User: My target is the bacterial toxin HicA: MNIDGLKNPKNVKFEDLLKICIHYFGKPRITGSHHIFKTPWKGDPRINIQKDGKMAKPYQVKMVLRALEKLEEKHGS

My starting nanobody is: QLQLVESGGGLVQAGGSMRLSCAASRNIDRLVVGWHRQAPGKQRELVAKILIRGTYYADSVKGRFTISRDNTKNTVYLQMNSLKVEDTAVYYCAAFDPADAETYWGQGTQVTVSS

A model of the two together, with the target as the first chain:
Amino acid sequence: MNIDGLKNPKNVKFEDLLKICIHYFGKPRITGSHHIFKTPWKGDPRINIQKDGKMAKPYQVKMVLRALEKLEEKHGS
Amino acid sequence: QLQLVESGGGLVQAGGSMRLSCAASRNIDRLVVGWHRQAPGKQRELVAKILIRGTYYADSVKGRFTISRDNTKNTVYLQMNSLKVEDTAVYYCAAFDPADAETYWGQGTQVTVSS
């Protein structure tokens, strides 16, 4: 899964962000416009994404990128 | 869930090379995968792992070991070069699935380096 596009948070389509989140974190819980994902840690970063037209909201893209970076920091044991 | 099976271990002379394989029972694309080892009388230690963007190596193996994976074969590899007697251990494949927050382990493969 290529995540380099998330470095430009203002230029991320919601559908692409959703696919990335589902790939790593599994099926979201949907409440209203919110797509909410469980993470393997407690607290921040939390993953909650919403459409803004066809695009994702930039601050939510930033939170997803932080979550993916946190996965890299965990040693899995 | 996820089964991991290591292979490729055995007896090798110091200075030699060996390649370990870890076959996964399903797709590994999202998994954080790595190798650990446990020498006799010691605690299990992380040897190498594949990150989303990059790799990690323990200081004791840098420049000698290379971790890689082939997602089309659902397989993780550890290429071990310039082996030392100190590398003698049981080597374990490990995978962390962020979607279920579970770590999965193989049964291990013995690597014995003789002088």
């Amino acid at each position: 899964m290529n995540i380099d596009g998330l470095k430009n948070p203002k230029n991320v389509k919601f559908e692409d962000l959703l696919k990335i989140c589902i790939h790593y974190f599994g099926k979201p819980r949907i409440t209203g416009s919110h797509h909410i994902f469980k993470t393997p840690w407690k607290g921040d970063p939390r993953i909650n994404i919403q459409k803004d037209g066809k695009m994702a909201k930039p601050y939510q893209v930033k939170m997803v990128l932080r979550a993916l970076e946190k996965l890299e920091e965990k040693h899995g044991s | 869930q996820l089964q991991l099976v290591e292979s490729g271990g055995g007896l090798v002379q110091a200075g030699g090379s060996m390649r370990l394989s870890c076959a996964a029972s399903r797709n590994i694309d999202r998994l954080v995968v790595g190798w650990h080892r446990q020498a006799p009388g010691k605690q299990r230690e992380l040897v190498a792992k594949i990150l989303i963007r990059g790799t990690y190596y323990a200081d004791s193996v840098k420049g000698r070991f290379t971790i890689s994976r082939d997602n089309t074969k659902n397989t993780v590899y550890l290429q071990m070069n310039s082996l030392k007697v100190e590398d003698t251990a049981v080597y374990y494949c490990a995978a962390f699935d962020p979607a279920d927050a579970e770590t999965y382990w193989g049964q291990g493969t013995q690597v014995t380096v003789s002088s």

How does it sit on the target?

Expert: All structures and outcomes here are computed, and none is confirmed by experiment. Numbering runs sequentially along each chain, without an antibody scheme.

In CDR2, I52 lies against HicA's I3, Y24, L68 and E72, flanked by L51 and R53, while K49 meets HicA's H75. In CDR3, F96, P98, A99 and A101 together cover the target's F25, P40 and L71. CDR1 adds R30, against the target's helical H23 and Y24.

User: I need a candidate at least as good as its parent, the best design so far. Does R30Q+F96W+T103Q clear that bar?

Expert: R30 touches HicA's H23 and Y24, F96 touches its P40 and L71, and T103 has no steady contact. The candidate is predicted to fall far short, with no reliable placement. Shortening residue 30 or enlarging residue 96 may spoil the fit, but their effects cannot be separated.

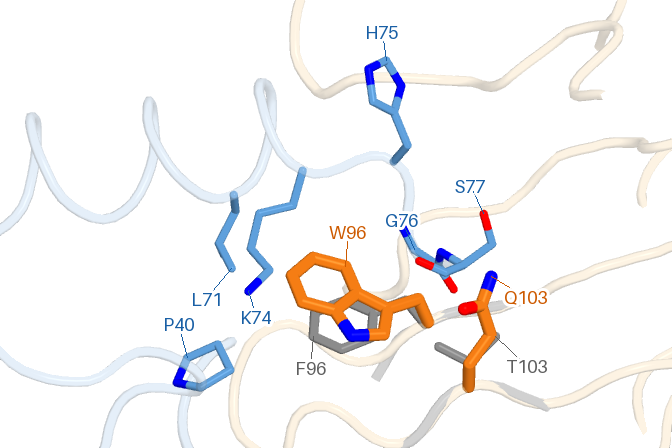
F96W and T103Q overlaid on the parent's pose near HicA's P40 and L71, with old side chains gray, new ones orange and target residues blue. Dashes in these pictures mark polar contacts in a single prediction; the discussion ignores those that don't recur across predictions.

User: Is R53K+A99G worth pursuing for binding? R53 touches HicA's I3, sits near its like-charged K7, salt-bridges to E69 and makes a backbone hydrogen bond to E72. A99 meets the target's F25 and bonds backbone to backbone with Y24.

Expert: No, it is predicted to bind far worse, and its position is uncertain. Lysine keeps the charge but changes the bonding geometry, while glycine may loosen CDR3.

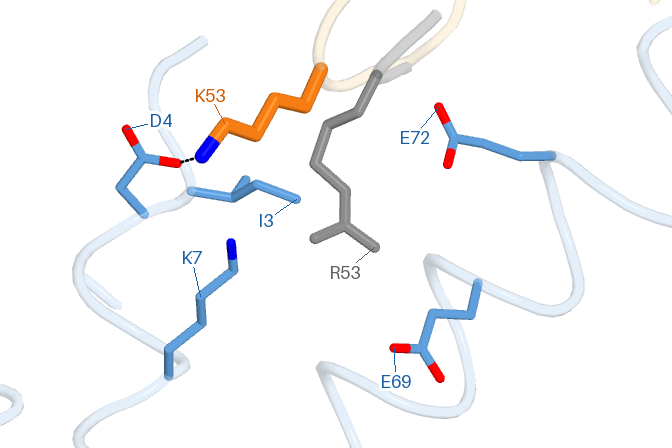
R53K beside HicA's I3, K7, E69 and E72.

User: How would binding shift with V32L+K49Q? V32 only grazes HicA's L71, and K49 rests on its H75.

Expert: It is expected to strengthen, so this becomes the parent. L32 now packs against the target's L71, Q49 touches and hydrogen-bonds to its H75, and the nanobody's H36 reaches HicA's G76. The longer leucine plausibly closes a hydrophobic gap, though this pair alone cannot assign credit.

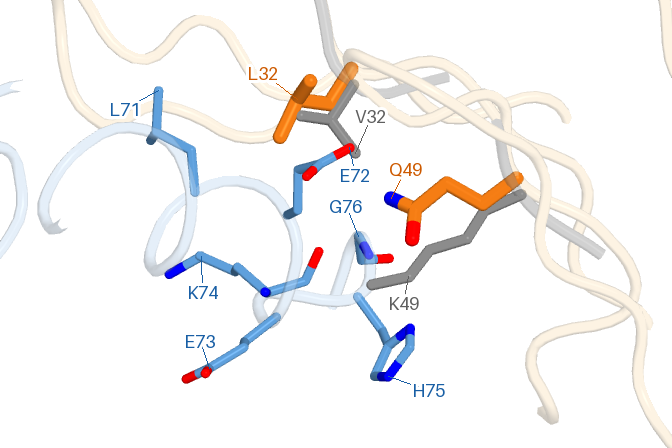
V32L and K49Q near HicA's L71 and H75.

User: Does I52S at least match this parent? I52 contacts HicA's I3, Y24, L68, L71 and E72, with a backbone hydrogen bond to E72.

Expert: No, predicted binding falls far short, and no dependable pose emerges. Small, polar serine probably leaves this largely hydrophobic patch unfilled.

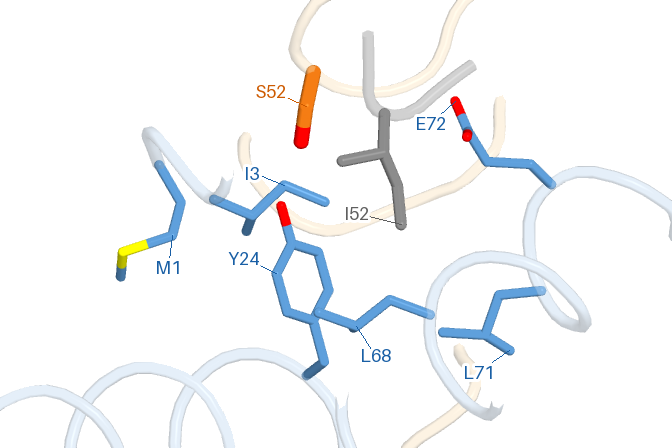
I52S overlaid on the parent's pose among HicA's I3, Y24 and L68.

User: Is R53E+Y56F worth pursuing? In this parent R53 salt-bridges to HicA's E72 and still touches its I3, while Y56 in CDR2 has no steady partner.

Expert: No, it is modelled as binding far worse, without a trustworthy placement. Glutamate may be repelled by the target's E69 and E72, although Y56F could contribute too.

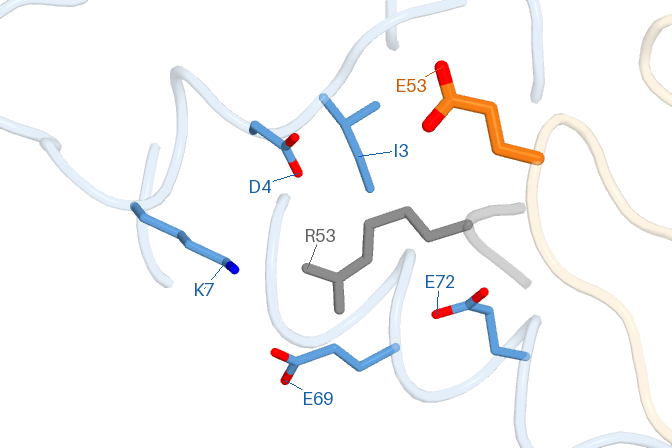
R53E overlaid on the parent's pose near HicA's K7, E69 and E72.

User: What would L32W do to binding, given that L32 rests on HicA's L71?

Expert: It is predicted to weaken it sharply. No convincing pose shows why, but tryptophan may be too bulky beside that helix.

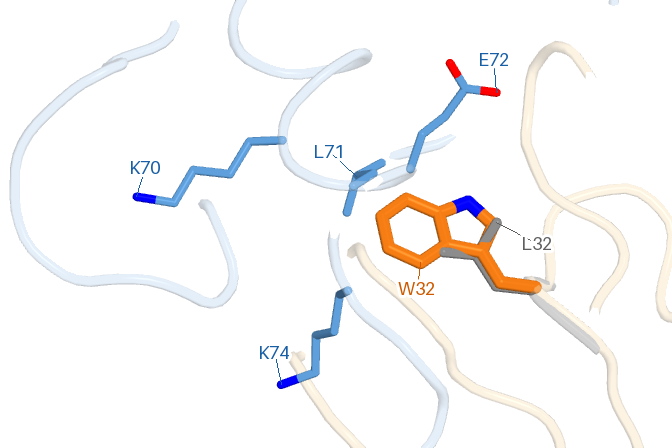
L32W overlaid on the parent's pose beside HicA's L71 and K74.

User: Does D29I+F96I+P98E meet the parent's standard? D29 in CDR1 brushes HicA's H23, F96 contacts its P40, and P98 its L71.

Expert: No, it falls far below in the prediction, with its placement unresolved. A charge beside the target's hydrophobic L71 could be costly, as could losing the ring at position 96.

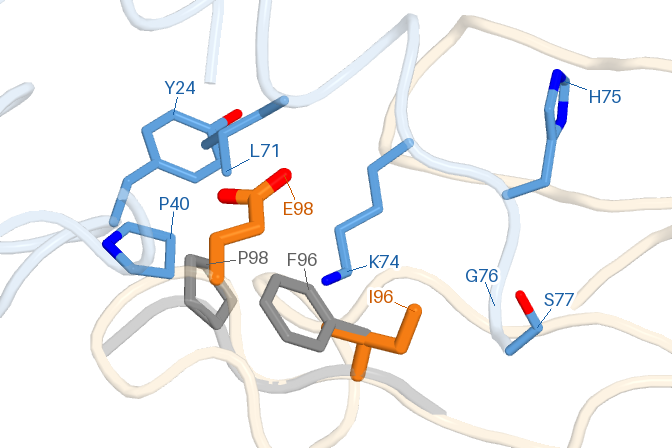
F96I and P98E overlaid on the parent's pose near HicA's Y24, P40 and L71.

User: Is Q49K worth taking further? Q49 touches and hydrogen-bonds to HicA's H75.

Expert: Yes, it is predicted to bind better and becomes the parent. K49 hydrogen-bonds to the target's backbone at E72 and G76 and lies against G76 and S77. The nanobody's G34 gains a backbone bond to HicA's S77, though H36 loses its contact. Lysine's amine probably suits the exposed carbonyls where the target's helix ends. Only V32L now differs from the start, so that substitution helps by itself.

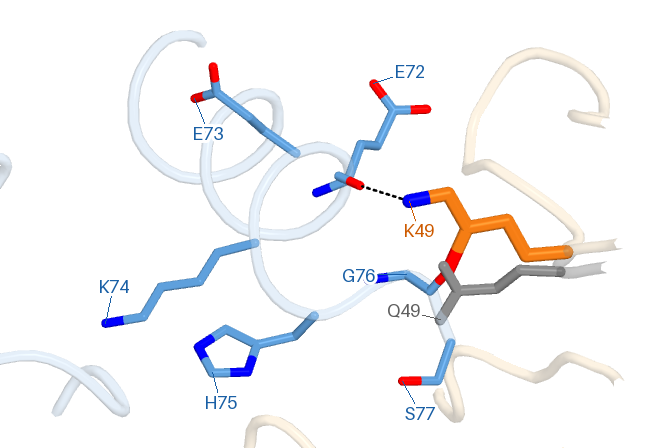
Q49K beside HicA's E72, H75, G76 and S77.

User: How would binding respond to R53N+P98Y? R53 now salt-bridges to HicA's E69 and E72, and P98 sits against its F25 and L71.

Expert: It is expected to weaken greatly, and the complex has no clear arrangement. Asparagine may lack the reach of arginine, and tyrosine may crowd the CDR3 contact.

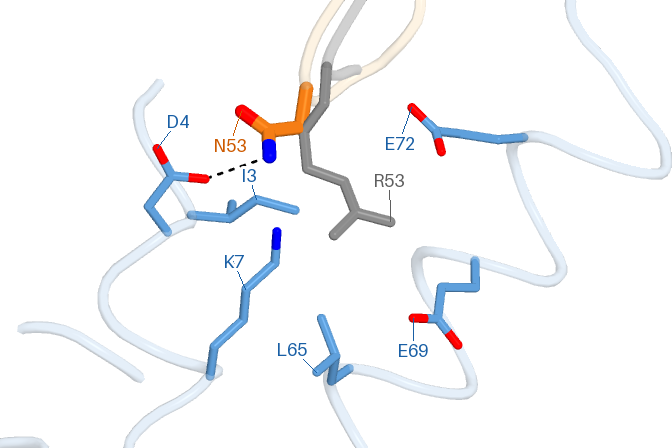
R53N near HicA's I3, E69 and E72.

User: Does V33G+R53T+P98G clear the bar? It replaces those same two residues plus V33 in CDR1, which skims HicA's S77.

Expert: No, predicted binding misses by a wide margin. G33 gains a backbone hydrogen bond to HicA's H75. T53 keeps the contact with the target's I3 and the backbone bond to E72 but cannot form salt bridges, and G98 only brushes its Y24, P40 and L71. Lost side-chain contacts and two flexible glycines may outweigh the gains.

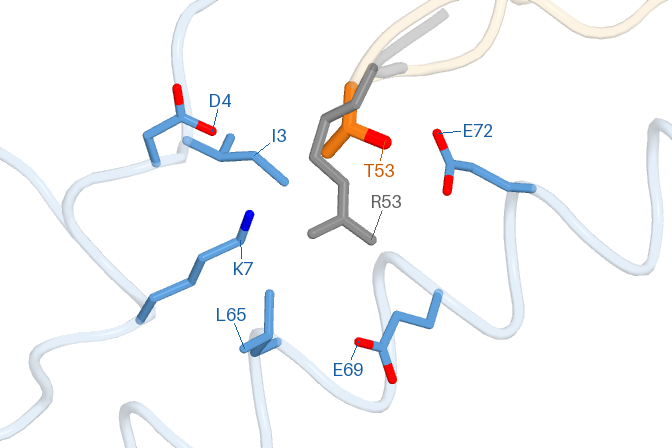
R53T near HicA's I3, E69 and E72.

User: Is I52W worth pursuing? I52 currently nestles against HicA's I3, Y24, L68 and E72.

Expert: No, it is predicted to bind worse. W52 keeps those partners and adds the target's L71, but the nanobody's P98 loses that same residue, and G34 loses its bond to HicA's S77. The large ring seems to fit at the expense of other contacts.

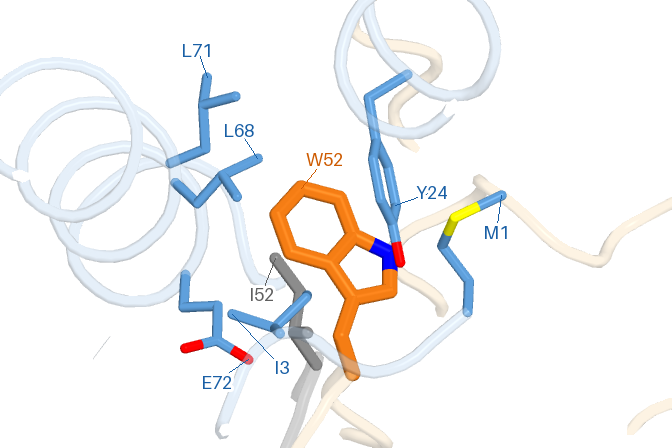
I52W among HicA's I3, Y24, L68 and L71.

User: How would binding shift with V33I+Y56K+P98A? V33 skims HicA's S77, Y56 has no steady contact, and P98 meets the target's F25 and L71.

Expert: It is predicted to strengthen, and all three substitutions carry forward. A98 touches HicA's P40 as well as F25 and L71, K56 grazes its G76 and S77, and I33 has no stable partner. The nanobody's F96 regains the target's L71, and K49 now bonds to the backbone of HicA's H75. Alanine may let CDR3 settle more closely, but no candidate isolates it.

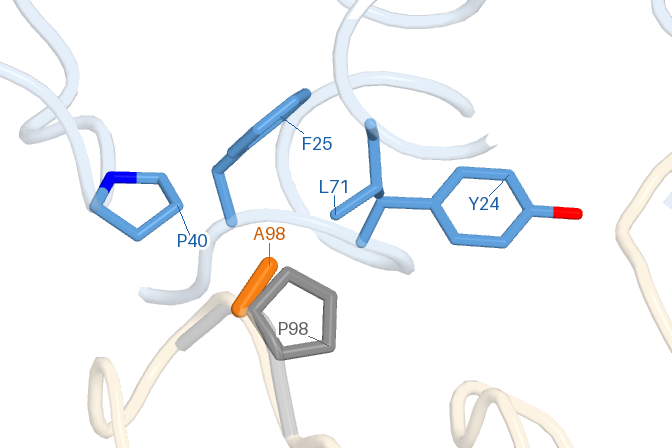
P98A beside HicA's F25, P40 and L71.

User: Is I52W+A98F at least as good as this parent? I52 covers the patch around HicA's Y24 and L68, and A98 its F25, P40 and L71.

Expert: No, it is computed to be far worse, with no credible pose. I52W was already unfavorable alone, and phenylalanine may overfill the space that alanine occupies.

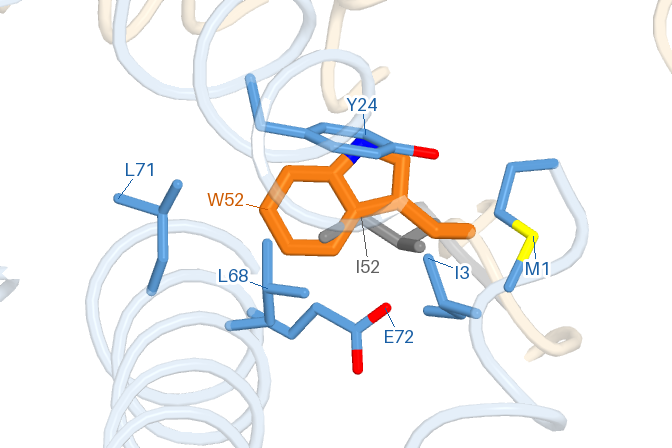
I52W near HicA's I3, Y24, L68 and E72.

User: Does I52V+F96P+A99Y merit pursuing? I52 holds that same patch, F96 touches HicA's P40, L71 and H75, and A99 meets its F25 and the Y24 backbone.

Expert: No, predicted binding is far worse, and the placement is unreliable. Valine offers less surface, proline could distort CDR3, and tyrosine could disturb the backbone pairing. Any of these might be responsible.

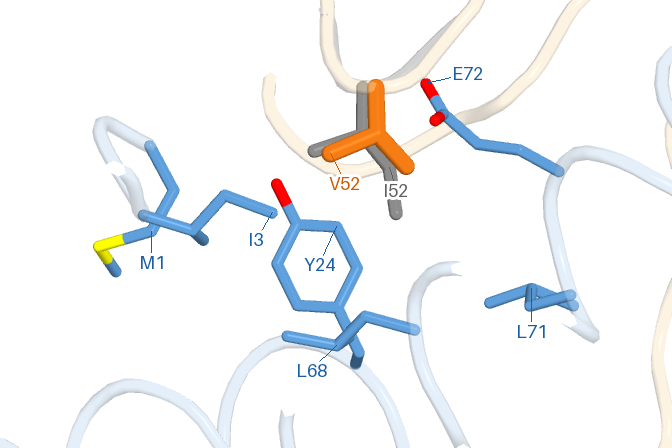
I52V overlaid on the parent's pose near HicA's I3, Y24 and L68.

User: How would binding change with R30F+A98V? R30 lies on HicA's H23 and Y24, and A98 on its F25, P40 and L71.

Expert: It is expected to weaken greatly, and the nanobody shifts position. F30 contacts the target's I3, I20, H23 and Y24, while V98 touches its Y24 and L71 but leaves F25 and P40. L32 also loses HicA's L71 and H75. The new hydrophobic contacts may draw the loops away from a better arrangement.

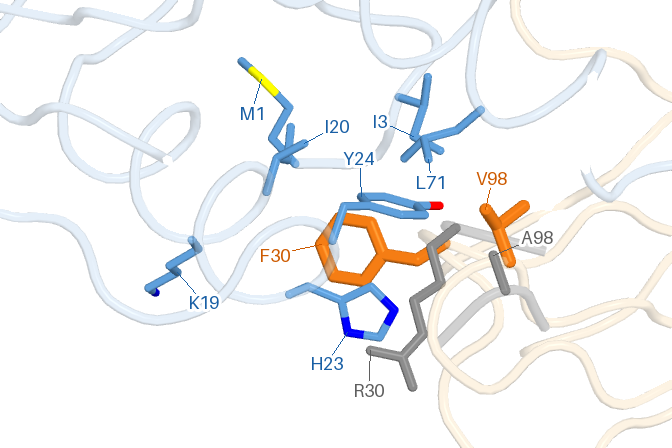
R30F and A98V near HicA's I20, H23, Y24 and L71, with the parent overlaid on the new pose.

User: Does R53Y clear the bar? R53 touches HicA's I3, lies near its K7, and holds E72 through a salt bridge and a backbone hydrogen bond.

Expert: Yes, it roughly matches the parent in predicted binding, though the parent stays. Y53 keeps the backbone bond and lies across the target's I3, L68, E69 and E72. Broader packing, and removing a positive charge near HicA's K7, may offset the lost salt bridge.

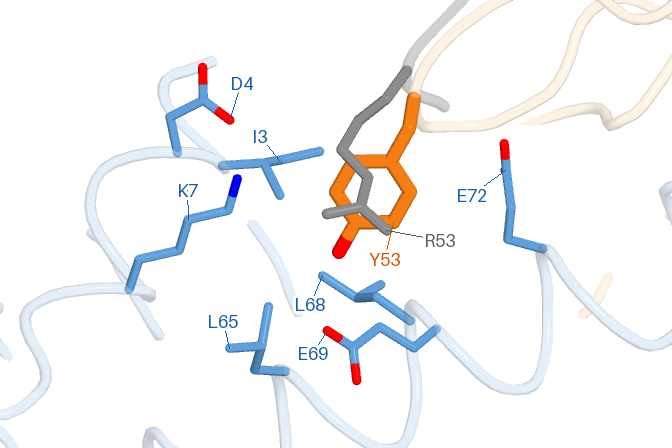
R53Y against HicA's I3, L68, E69 and E72.

User: Is L32F+K49S+R53H worth pursuing? L32 touches HicA's L71 and H75, K49 engages its H75 and G76, and R53 its I3 and E72.

Expert: No, it is predicted to bind worse. F32 adds the target's Y24 and H53 hydrogen-bonds to its E72, but S49 hardly reaches H75 or G76. The nanobody's F96 loses HicA's L71, and A98 loses its P40. Serine is probably too short, and phenylalanine may nudge CDR3 aside, though neither is tested alone.

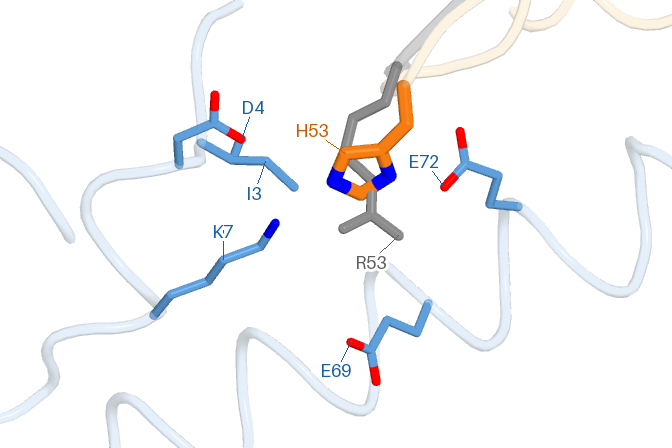
R53H beside HicA's I3, E69 and E72.

User: Which design ranks highest, and what does this target want?

Expert: The best carries V32L+V33I+Y56K+P98A and is predicted to bind far better than the start, with a confidently modelled interface. Its sequence is: QLQLVESGGGLVQAGGSMRLSCAASRNIDRLLIGWHRQAPGKQRELVAKILIRGTKYADSVKGRFTISRDNTKNTVYLQMNSLKVEDTAVYYCAAFDAADAETYWGQGTQVTVSS

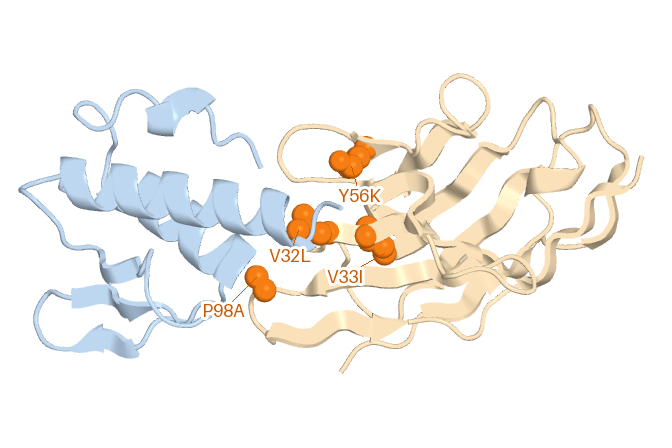
The final complex, with HicA pale blue, the nanobody pale orange and side chains that differ from the start as orange spheres.

The predictions favor medium-sized aliphatic side chains against HicA's helices: isoleucine at 52 for the target's I3, Y24 and L68, and leucine at 32 for its L71. Lysine is preferred over glutamine at 49, where it reaches the target's backbone near H75. Position 53 accepts arginine or tyrosine, so reaching along HicA's I3 and E72 seems to matter more than positive charge.

In CDR3, the favored arrangement combines aromatic F96 with alanines at 98 and 99, covering the target's F25, P40 and L71 and pairing with its Y24 backbone. R30 in CDR1 stays on HicA's H23 and Y24. Evidence for these four positions comes only from combined substitutions.

The predictions argue against tryptophan at 32 or 52 and serine at 52. Less directly, they also disfavor short or acidic residues at 53, and glycine or bulky side chains at 98 and 99.